# Minibinder replacements against a Conexivisphaera calida oxidoreductase subunit

The target is the putative delta subunit of 2-oxoglutarate oxidoreductase from Conexivisphaera calida.

Target sequence: MDPGVEARGRTTRWEVRIDPGRCKGCGICVAACPMGNLRLSDSVNGLGYHYVEWSYEGTVGPCTGCTACYWVCPEYSILEIVEAGREEGREV

Starting minibinder: GEEEWFRFRHGGAVMFFTERMADKVVRIVRENPTDHYSLESFYRRHARRLRYLRESAADVAGDPEVRRHHAKRIAVLERLIARLAAAIAQ

Backbone model:
Amino acid sequence: MDPGVEARGRTTRWEVRIDPGRCKGCGICVAACPMGNLRLSDSVNGLGYHYVEWSYEGTVGPCTGCTACYWVCPEYSILEIVEAGREEGREV
Amino acid sequence: GEEEWFRFRHGGAVMFFTERMADKVVRIVRENPTDHYSLESFYRRHARRLRYLRESAADVAGDPEVRRHHAKRIAVLERLIARLAAAIAQ
Repeated sequence: MDPGVEARGRTTRWEVRIDPGRCKGCGICVAACPMGNLRLSDSVNGLGYHYVEWSYEGTVGPCTGCTACYWVCPEYSILEIVEAGREEGREV
Repeated sequence: GEEEWFRFRHGGAVMFFTERMADKVVRIVRENPTDHYSLESFYRRHARRLRYLRESAADVAGDPEVRRHHAKRIAVLERLIARLAAAIAQ
């Protein structure tokens, strides 16, 4: 095998779309995310709640697209999980 | 084995749902109670969403991919609601 060829599978980059204005700061989605990609903001939204924020680089790892956060949100503030793009990988 | 993943794309959006995810939702809601959010309130909110989706099914009939996505959302909500109802009854 050519030493220069890296064994890398294709990786889907996920993005979580959020409407922070609907969030009431319950924190259930933060508890649900296995990768630690969600946190409650230090700021408040128009309703006066510390709204949820999402980041790709979670405290455990990148978002896996599992959609748990969507299903546990009682306000439907987590709108959708989208494929932002595929990172090209090289096969070994 | 495990159930097959529900995975589909519409405008870049995906949906994933399994029996394990339904059980996870029930567990997380039960373990993180608030004054406004209980298993009963989750049941009611998802039931309201399901009614809305069923009522809007004809409006999305034009694109087969959109129609398929809509039908899968309905199916997933039906299963999740059933698991919430079962958890409430125990």

All structures and changes in binding described here are computed predictions, not measurements.

## Trial 1: Gly12→Phe, Lys24→Asp, Arg45→Tyr, Leu77→Phe

In the starting binder, Gly12 and Lys24 hydrogen-bond to the target backbone at Glu83 and Ala32, respectively. Arg45 bonds to target Pro74's backbone and forms a salt bridge with Glu75, while Leu77 touches target Trp71.

Predicted affinity falls, so the starting design stays. Tyr45 and Phe77 preserve packing, but the polar links disappear and the binder shifts. Those lost links may explain the decline.

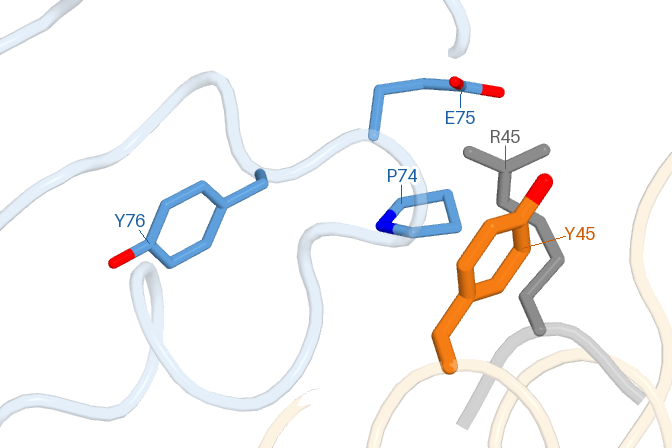
Arg45→Tyr beside target Pro74, Glu75 and Tyr76, with the old side chain gray, the new one orange and target residues blue. Dashes in these pictures mark polar contacts in a single prediction; only those that persist from model to model count as bonds in the text.

## Trial 2: Gly12→Pro, Phe42→Leu

Binder Gly12, in helix 2, offers only its backbone bond to target Glu83. Phe42, in helix 4, lies against target Ile28, Val72 and Pro74.

Predicted affinity rises, and both replacements are carried forward. Pro12 keeps the bond and adds packing against target Val82. Leu42 touches only target Val72, while binder His46 and Leu80 gain packing against target Trp71. Proline's nonpolar ring or leucine's smaller bulk could be responsible.

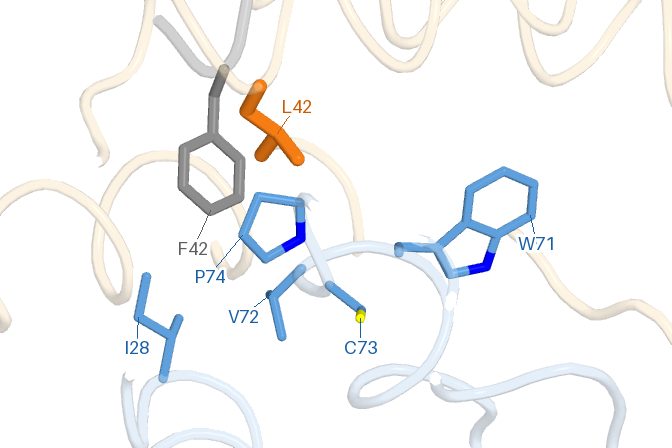
Phe42→Leu among target Ile28, Val72 and Pro74.

## Trial 3: Leu42→Ala

This replacement shortens the binder leucine resting on target Val72. Predicted affinity falls sharply against the best design so far, and Leu42 stays. Alanine makes no lasting target contact, suggesting that the position needs a hydrophobic side chain long enough to reach across.

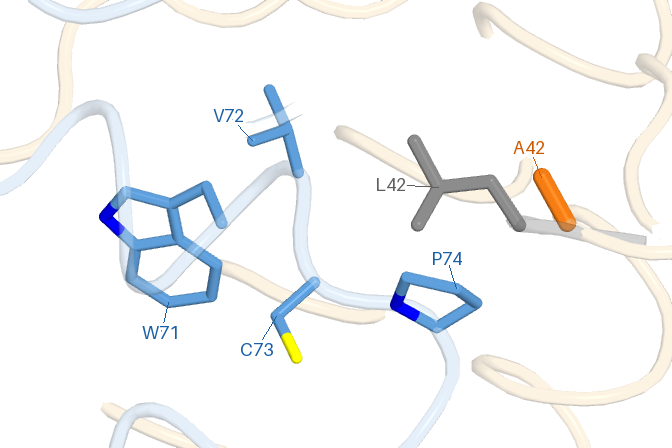
Leu42→Ala near target Trp71, Val72 and Pro74.

## Trial 4: Lys24→His, Ser41→Arg

Binder Lys24, in helix 3, bonds to target Ala32's backbone and touches Ala68. Ser41, in helix 4, has no stable partner.

The pair is dropped because predicted affinity falls. His24 keeps the bond and Arg41 forms a salt bridge with target Glu75, but binder Tyr37 loses its bond to that glutamate, and binder Val25 leaves target Trp71. These indirect losses may outweigh the new bridge.

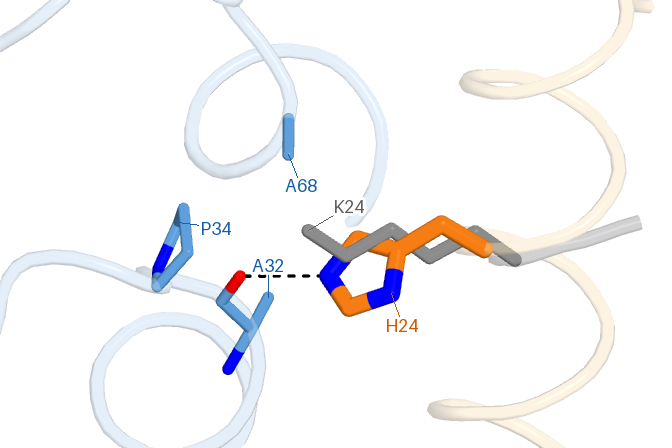
Lys24→His beside target Ala32, Pro34 and Ala68.

## Trial 5: Phe8→His, Pro12→Asp, Met21→Trp, Ile28→Trp

All four binder residues provide packing: Phe8 against target Tyr70 and Glu80, Pro12 against target Val82, Met21 against target Ala68 and Trp71, and Ile28 against target Ala31 and Ala32.

Predicted affinity falls steeply, and none is kept. His8 and Asp12 disengage, and the binder shifts. Both tryptophans find contacts, but position 21 loses target Trp71. Their bulk may displace the binder, though the polar replacements could matter as much.

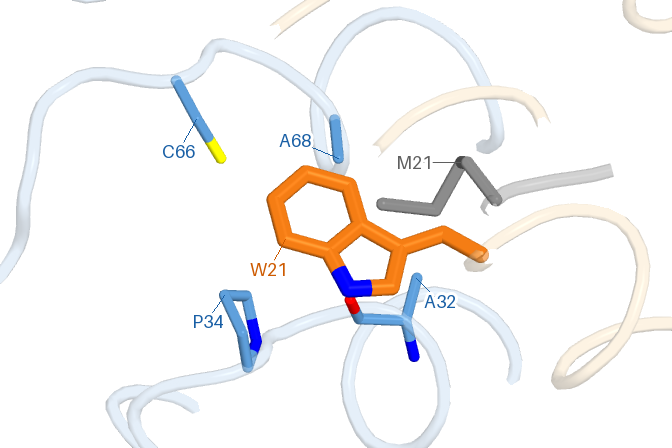
Met21→Trp near target Ala32 and Ala68, with the old binder laid onto the new pose.

## Trial 6: Arg45→Lys

Binder Arg45, in helix 4, lies against target Pro74 and Tyr76 and hydrogen-bonds to the proline's backbone. With lysine, predicted affinity falls, so arginine stays. Lys45 gains a salt bridge to target Glu75 but gives up the backbone bond and the tyrosine contact. In this pose, charge pairing apparently cannot make up for them.

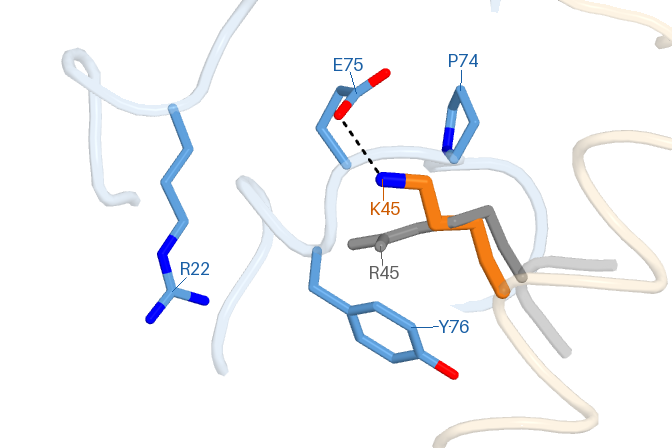
Arg45→Lys beside target Pro74, Glu75 and Tyr76.

## Trial 7: Phe8→Leu, Pro12→Glu, Lys24→Glu, Arg49→Leu

Binder Phe8 contacts target Tyr70 and Glu80, Pro12 meets target Val82 and Glu83, Lys24 reaches target Ala32 and Ala68, and Arg49 rests on target Tyr76.

A large fall in predicted affinity rules out the set. Leu49 retains its packing, but Leu8 and Glu24 lose contact and Glu12 only grazes the target. Lost packing and an acid placed near target Glu83 are plausible causes.

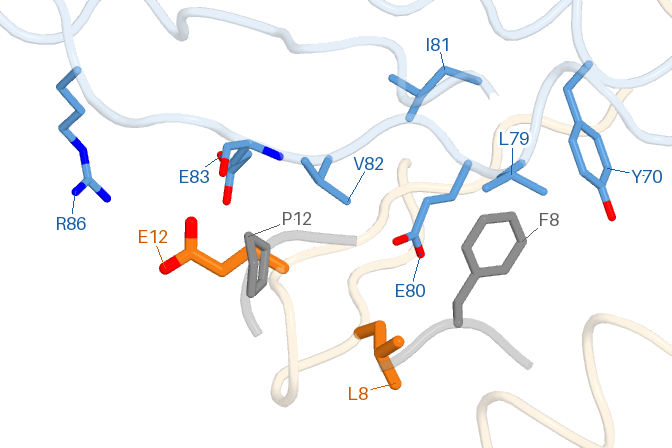
Pro12→Glu and Phe8→Leu with target Tyr70, Glu80, Val82 and Glu83.

## Trial 8: Trp5→His, Met15→Arg, Ser41→Arg, Arg45→Lys

Binder Trp5 and Ser41 have no lasting target contacts. Met15 touches target Tyr70 and Trp71, and Arg45 holds target Pro74 and Tyr76.

Predicted affinity rises, and all four enter the best design so far. In a shifted pose, His5 hydrogen-bonds to target Arg22 and Arg41 pairs with target Glu75. Lys45 bonds to the target backbone at Cys73 and Tyr76 while preserving the packing. Arg15 sits near the like charge of target Arg86, and binder Val14 loses its hold on target Trp14 and Ile81. Arg41 and Lys45 both appear in earlier rejected variants, so their value probably depends on their neighbors and the pose.

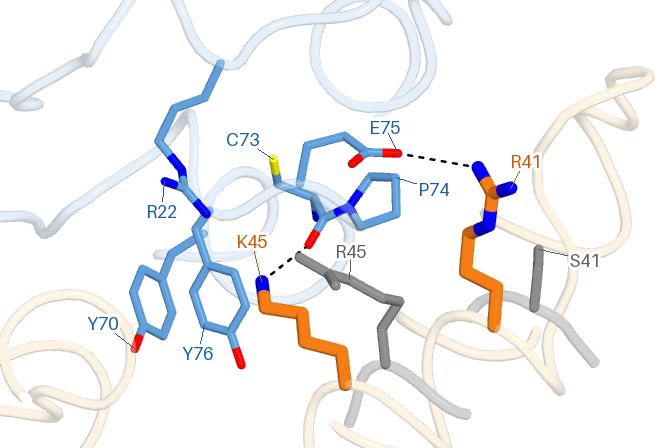
Arg45→Lys and Ser41→Arg beside target Cys73, Pro74, Glu75 and Tyr76.

## Trial 9: Val25→Leu

Binder Val25, in helix 3, sits against target Trp71 and Val72. Predicted affinity falls sharply with leucine, and valine stays. Leu25 touches the same pair, but binder Phe8 loses target Tyr70 and Trp71. The site seems snug enough that one extra carbon disturbs packing elsewhere.

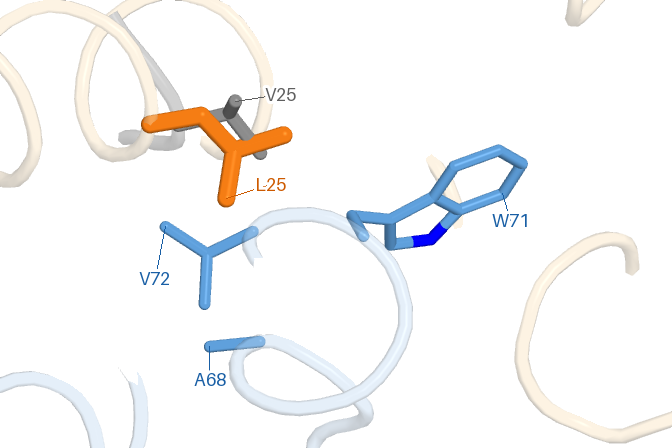
Val25→Leu among target Ala68, Trp71 and Val72.

## Trial 10: Arg15→Tyr, Phe17→Ala, Val25→Asp, Arg49→Lys

Binder Arg15 lies near target Arg86, while Phe17 and Val25 both cover target Trp71. Arg49 hydrogen-bonds to target Tyr70 and touches Tyr76.

Predicted affinity falls heavily, and the set is discarded. The variant cannot be placed reliably on the target, so its contacts are unknown. Removing an aromatic ring and putting a charge against a hydrophobic patch are likely liabilities.

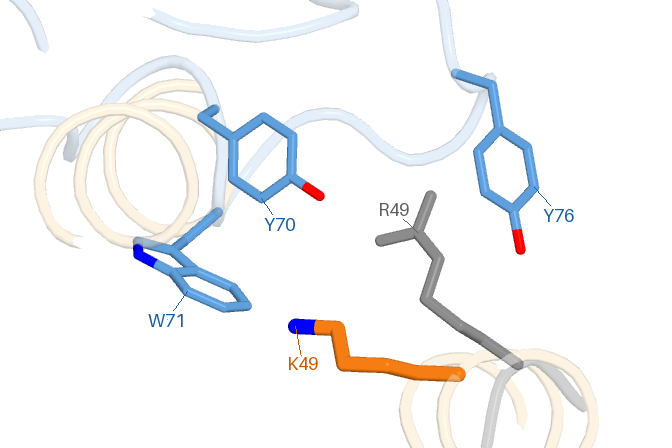
Arg49→Lys near target Tyr70, Trp71 and Tyr76, with the variant laid onto the earlier design's pose.

## Trial 11: Pro12→Val, Val25→Leu

Binder Pro12 now nestles against target Trp14, Ile81 and Val82, and Val25 against target Trp71 and Val72. The fall in predicted affinity is large, and neither replacement is kept. Val12 loses target Val82 and Leu25 loses target Val72. Since Leu25 is costly alone, this says little about valine at position 12.

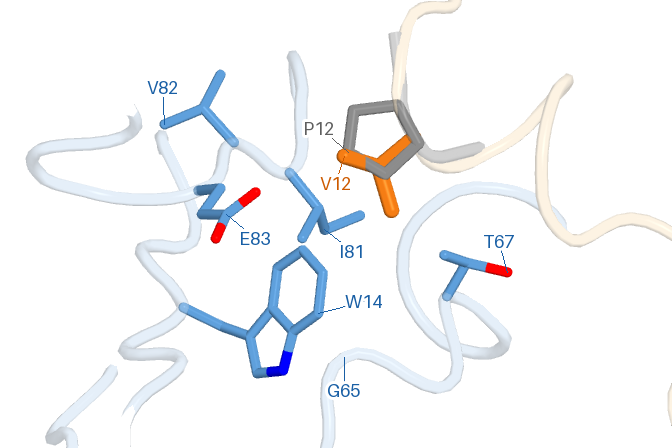
Pro12→Val beside target Trp14, Ile81 and Val82.

## Trial 12: Arg9→Gln, Asn32→Phe

Both positions lie in binder loops. Arg9 pairs with target Glu80, touches Glu91 and sits near Arg17; Asn32 only brushes target Ile28 and Ala31.

Predicted affinity is about unchanged, so the best design so far stands. Gln9 gives up the salt bridge, while Phe32 spreads over target Cys26, Gly27, Ile28 and Ala31. The loss and gain may cancel.

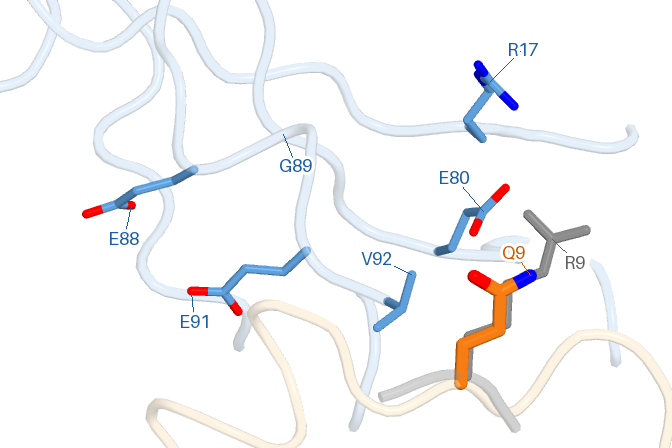
Arg9→Gln near target Arg17, Glu80 and Glu91.

## Trial 13: His5→Phe, Phe8→Tyr, Ile28→Phe, Arg49→Ser

Binder His5 and Arg49 hydrogen-bond to target Arg22 and Tyr70, respectively. Phe8 covers target Tyr70 and Trp71, and binder Ile28 meets target Ala32 and Val72.

Predicted affinity falls steeply, and all four are dropped. Phe28 retains its partners, but both hydrogen bonds vanish and Tyr8 leaves the aromatic pair. The cost probably comes from some combination of these losses.

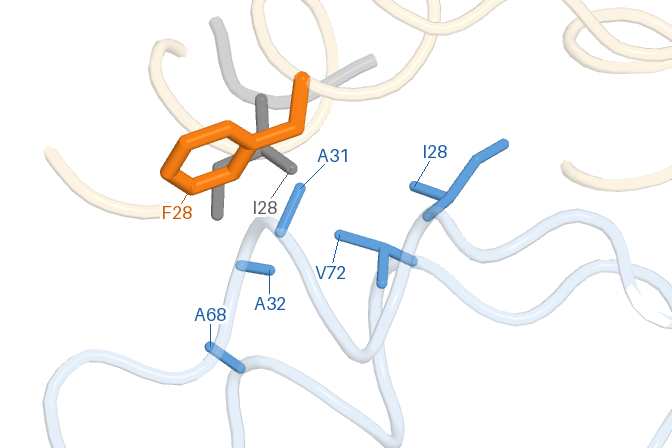
Binder Ile28→Phe among target Ile28, Ala32 and Val72.

## Trial 14: Arg15→Glu, Arg41→Gln

Binder Arg15 is close to target Arg86, and Arg41 lies on target Pro74 while pairing with Glu75. Predicted affinity falls, so both arginines stay. Neither new residue holds a target contact, and the binder shifts. Reversing the charge at position 15 creates no salt bridge, and losing the one at 41 plausibly hurts.

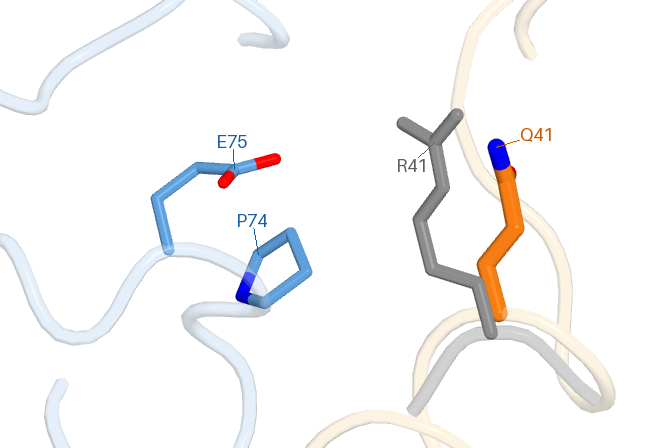
Arg41→Gln beside target Pro74 and Glu75.

## Trial 15: Lys24→His

Binder Lys24 now touches only target Ala68. Predicted affinity holds about level with histidine, and lysine is retained. His24 hardly reaches that alanine, which suggests the contact contributes little in this pose.

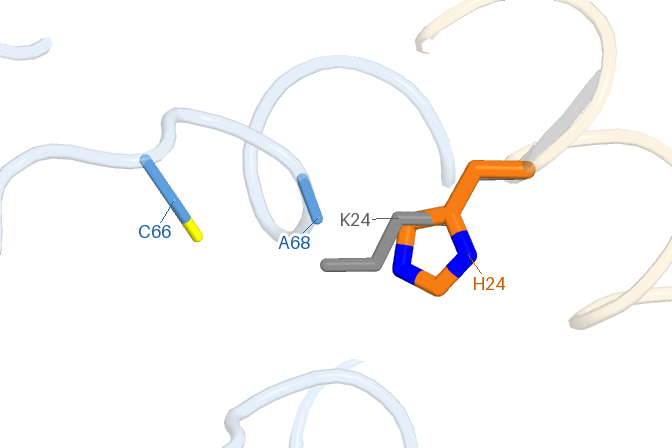
Lys24→His near target Cys66 and Ala68.

## Trial 16: Val14→Asn, Val76→Ala

Binder Val14 skims target Trp71, while Val76, in helix 5, rests against it. Predicted affinity falls sharply, and both valines remain. Asn14 now meets the tryptophan, Ala76 does not, and the binder shifts. A polar amide may be a poor substitute for hydrophobic cover on this ring, although neither replacement is tested alone.

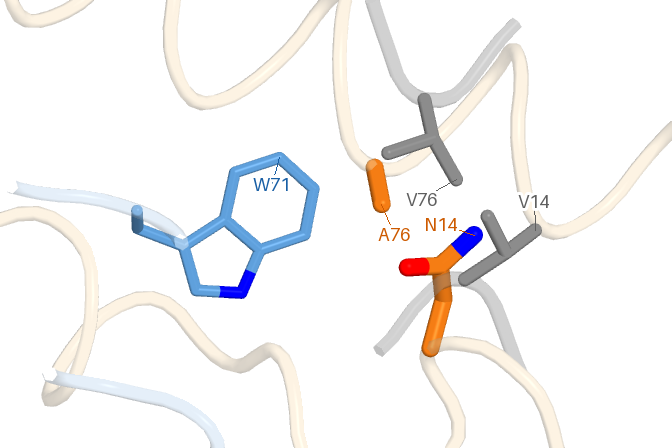
Val76→Ala and Val14→Asn around target Trp71.

## Trial 17: His5→Arg, Phe6→Tyr, Val14→Ala, Tyr37→Ser

Binder His5 bonds to target Arg22, and Phe6 and Val14 lightly touch target Tyr76 and Trp71, respectively. From a binder loop, Tyr37 contacts target Ile28 and Pro74 and bonds to Val72's backbone.

The set brings a large fall in predicted affinity and is rejected. None of the new residues keeps a stable target contact. Losing Tyr37's ring and hydrogen bond is a plausible cause, but its share cannot be separated.

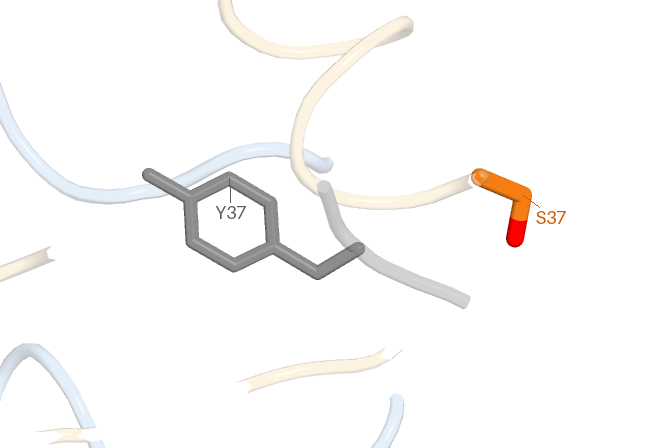
Tyr37→Ser, with the old binder laid onto the new pose and no target residue close enough to draw.

## Trial 18: Ser38→Ile

Binder Ser38, in helix 4, has no lasting contact with the target. Predicted affinity rises with isoleucine, which is carried forward. Ile38 reaches target Ile28, and binder Leu42 gains contact with target Pro74. The added hydrophobic packing appears to outweigh losses elsewhere, including binder Thr34's contact with the same target isoleucine.

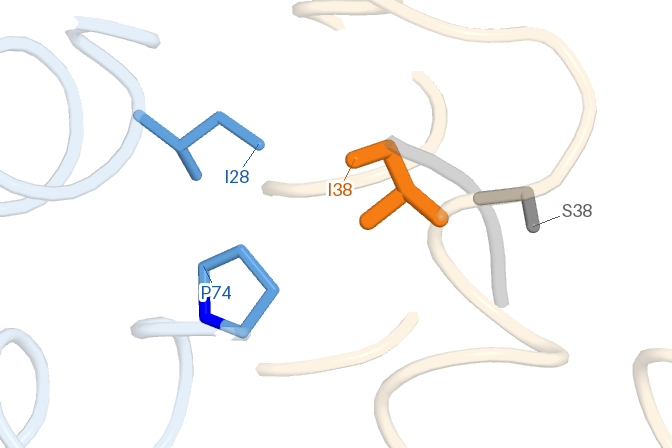
Ser38→Ile beside target Ile28 and Pro74.

## The final design and what the target favors

The best design overall comes from trial 18 and carries Trp5→His, Gly12→Pro, Met15→Arg, Ser38→Ile, Ser41→Arg, Phe42→Leu and Arg45→Lys. Its predicted affinity is far above that of the starting design, and its interface is modelled with confidence.

Final sequence: GEEEHFRFRHGPAVRFFTERMADKVVRIVRENPTDHYILERLYRKHARRLRYLRESAADVAGDPEVRRHHAKRIAVLERLIARLAAAIAQ

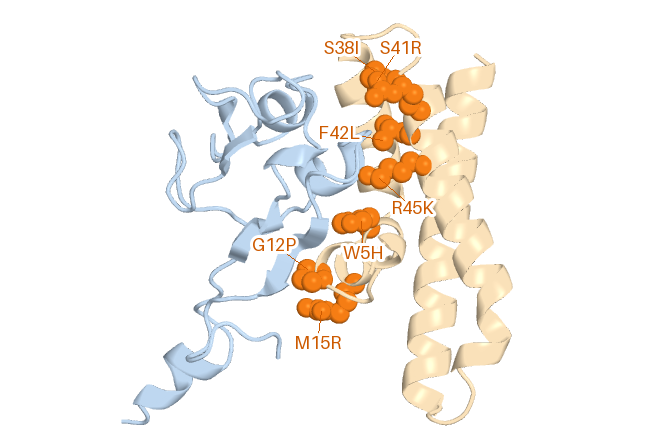
The final complex, with the target pale blue, the binder pale orange and side chains that differ from the start as orange spheres.

The predictions favor close hydrophobic cover around target Trp71 and Val72, supplied by binder Phe8, Ala13, Phe17, Met21, Val25, Ile28, Val76 and Leu80, with His46 alongside. Single replacements give the clearest guidance on size: valine over leucine at binder position 25, leucine over alanine at 42, and isoleucine over serine at 38. Binder Pro12 extends the nonpolar contact to target Trp14 and Ile81.

Around this core, the predictions favor basic side chains with defined partners: binder Arg41 with target Glu75, binder Lys45 with the target backbone at Cys73 and Glu75, and binder Arg49 with target Tyr70. Support for these comes from combined replacements, and lysine at 45 is favored only with its accompanying changes.

The changes to avoid are enlarging binder Val25 and trimming Leu42 to alanine. Combined replacements also argue against stripping cover from target Trp71 and against acids at binder positions 12, 24 or 25.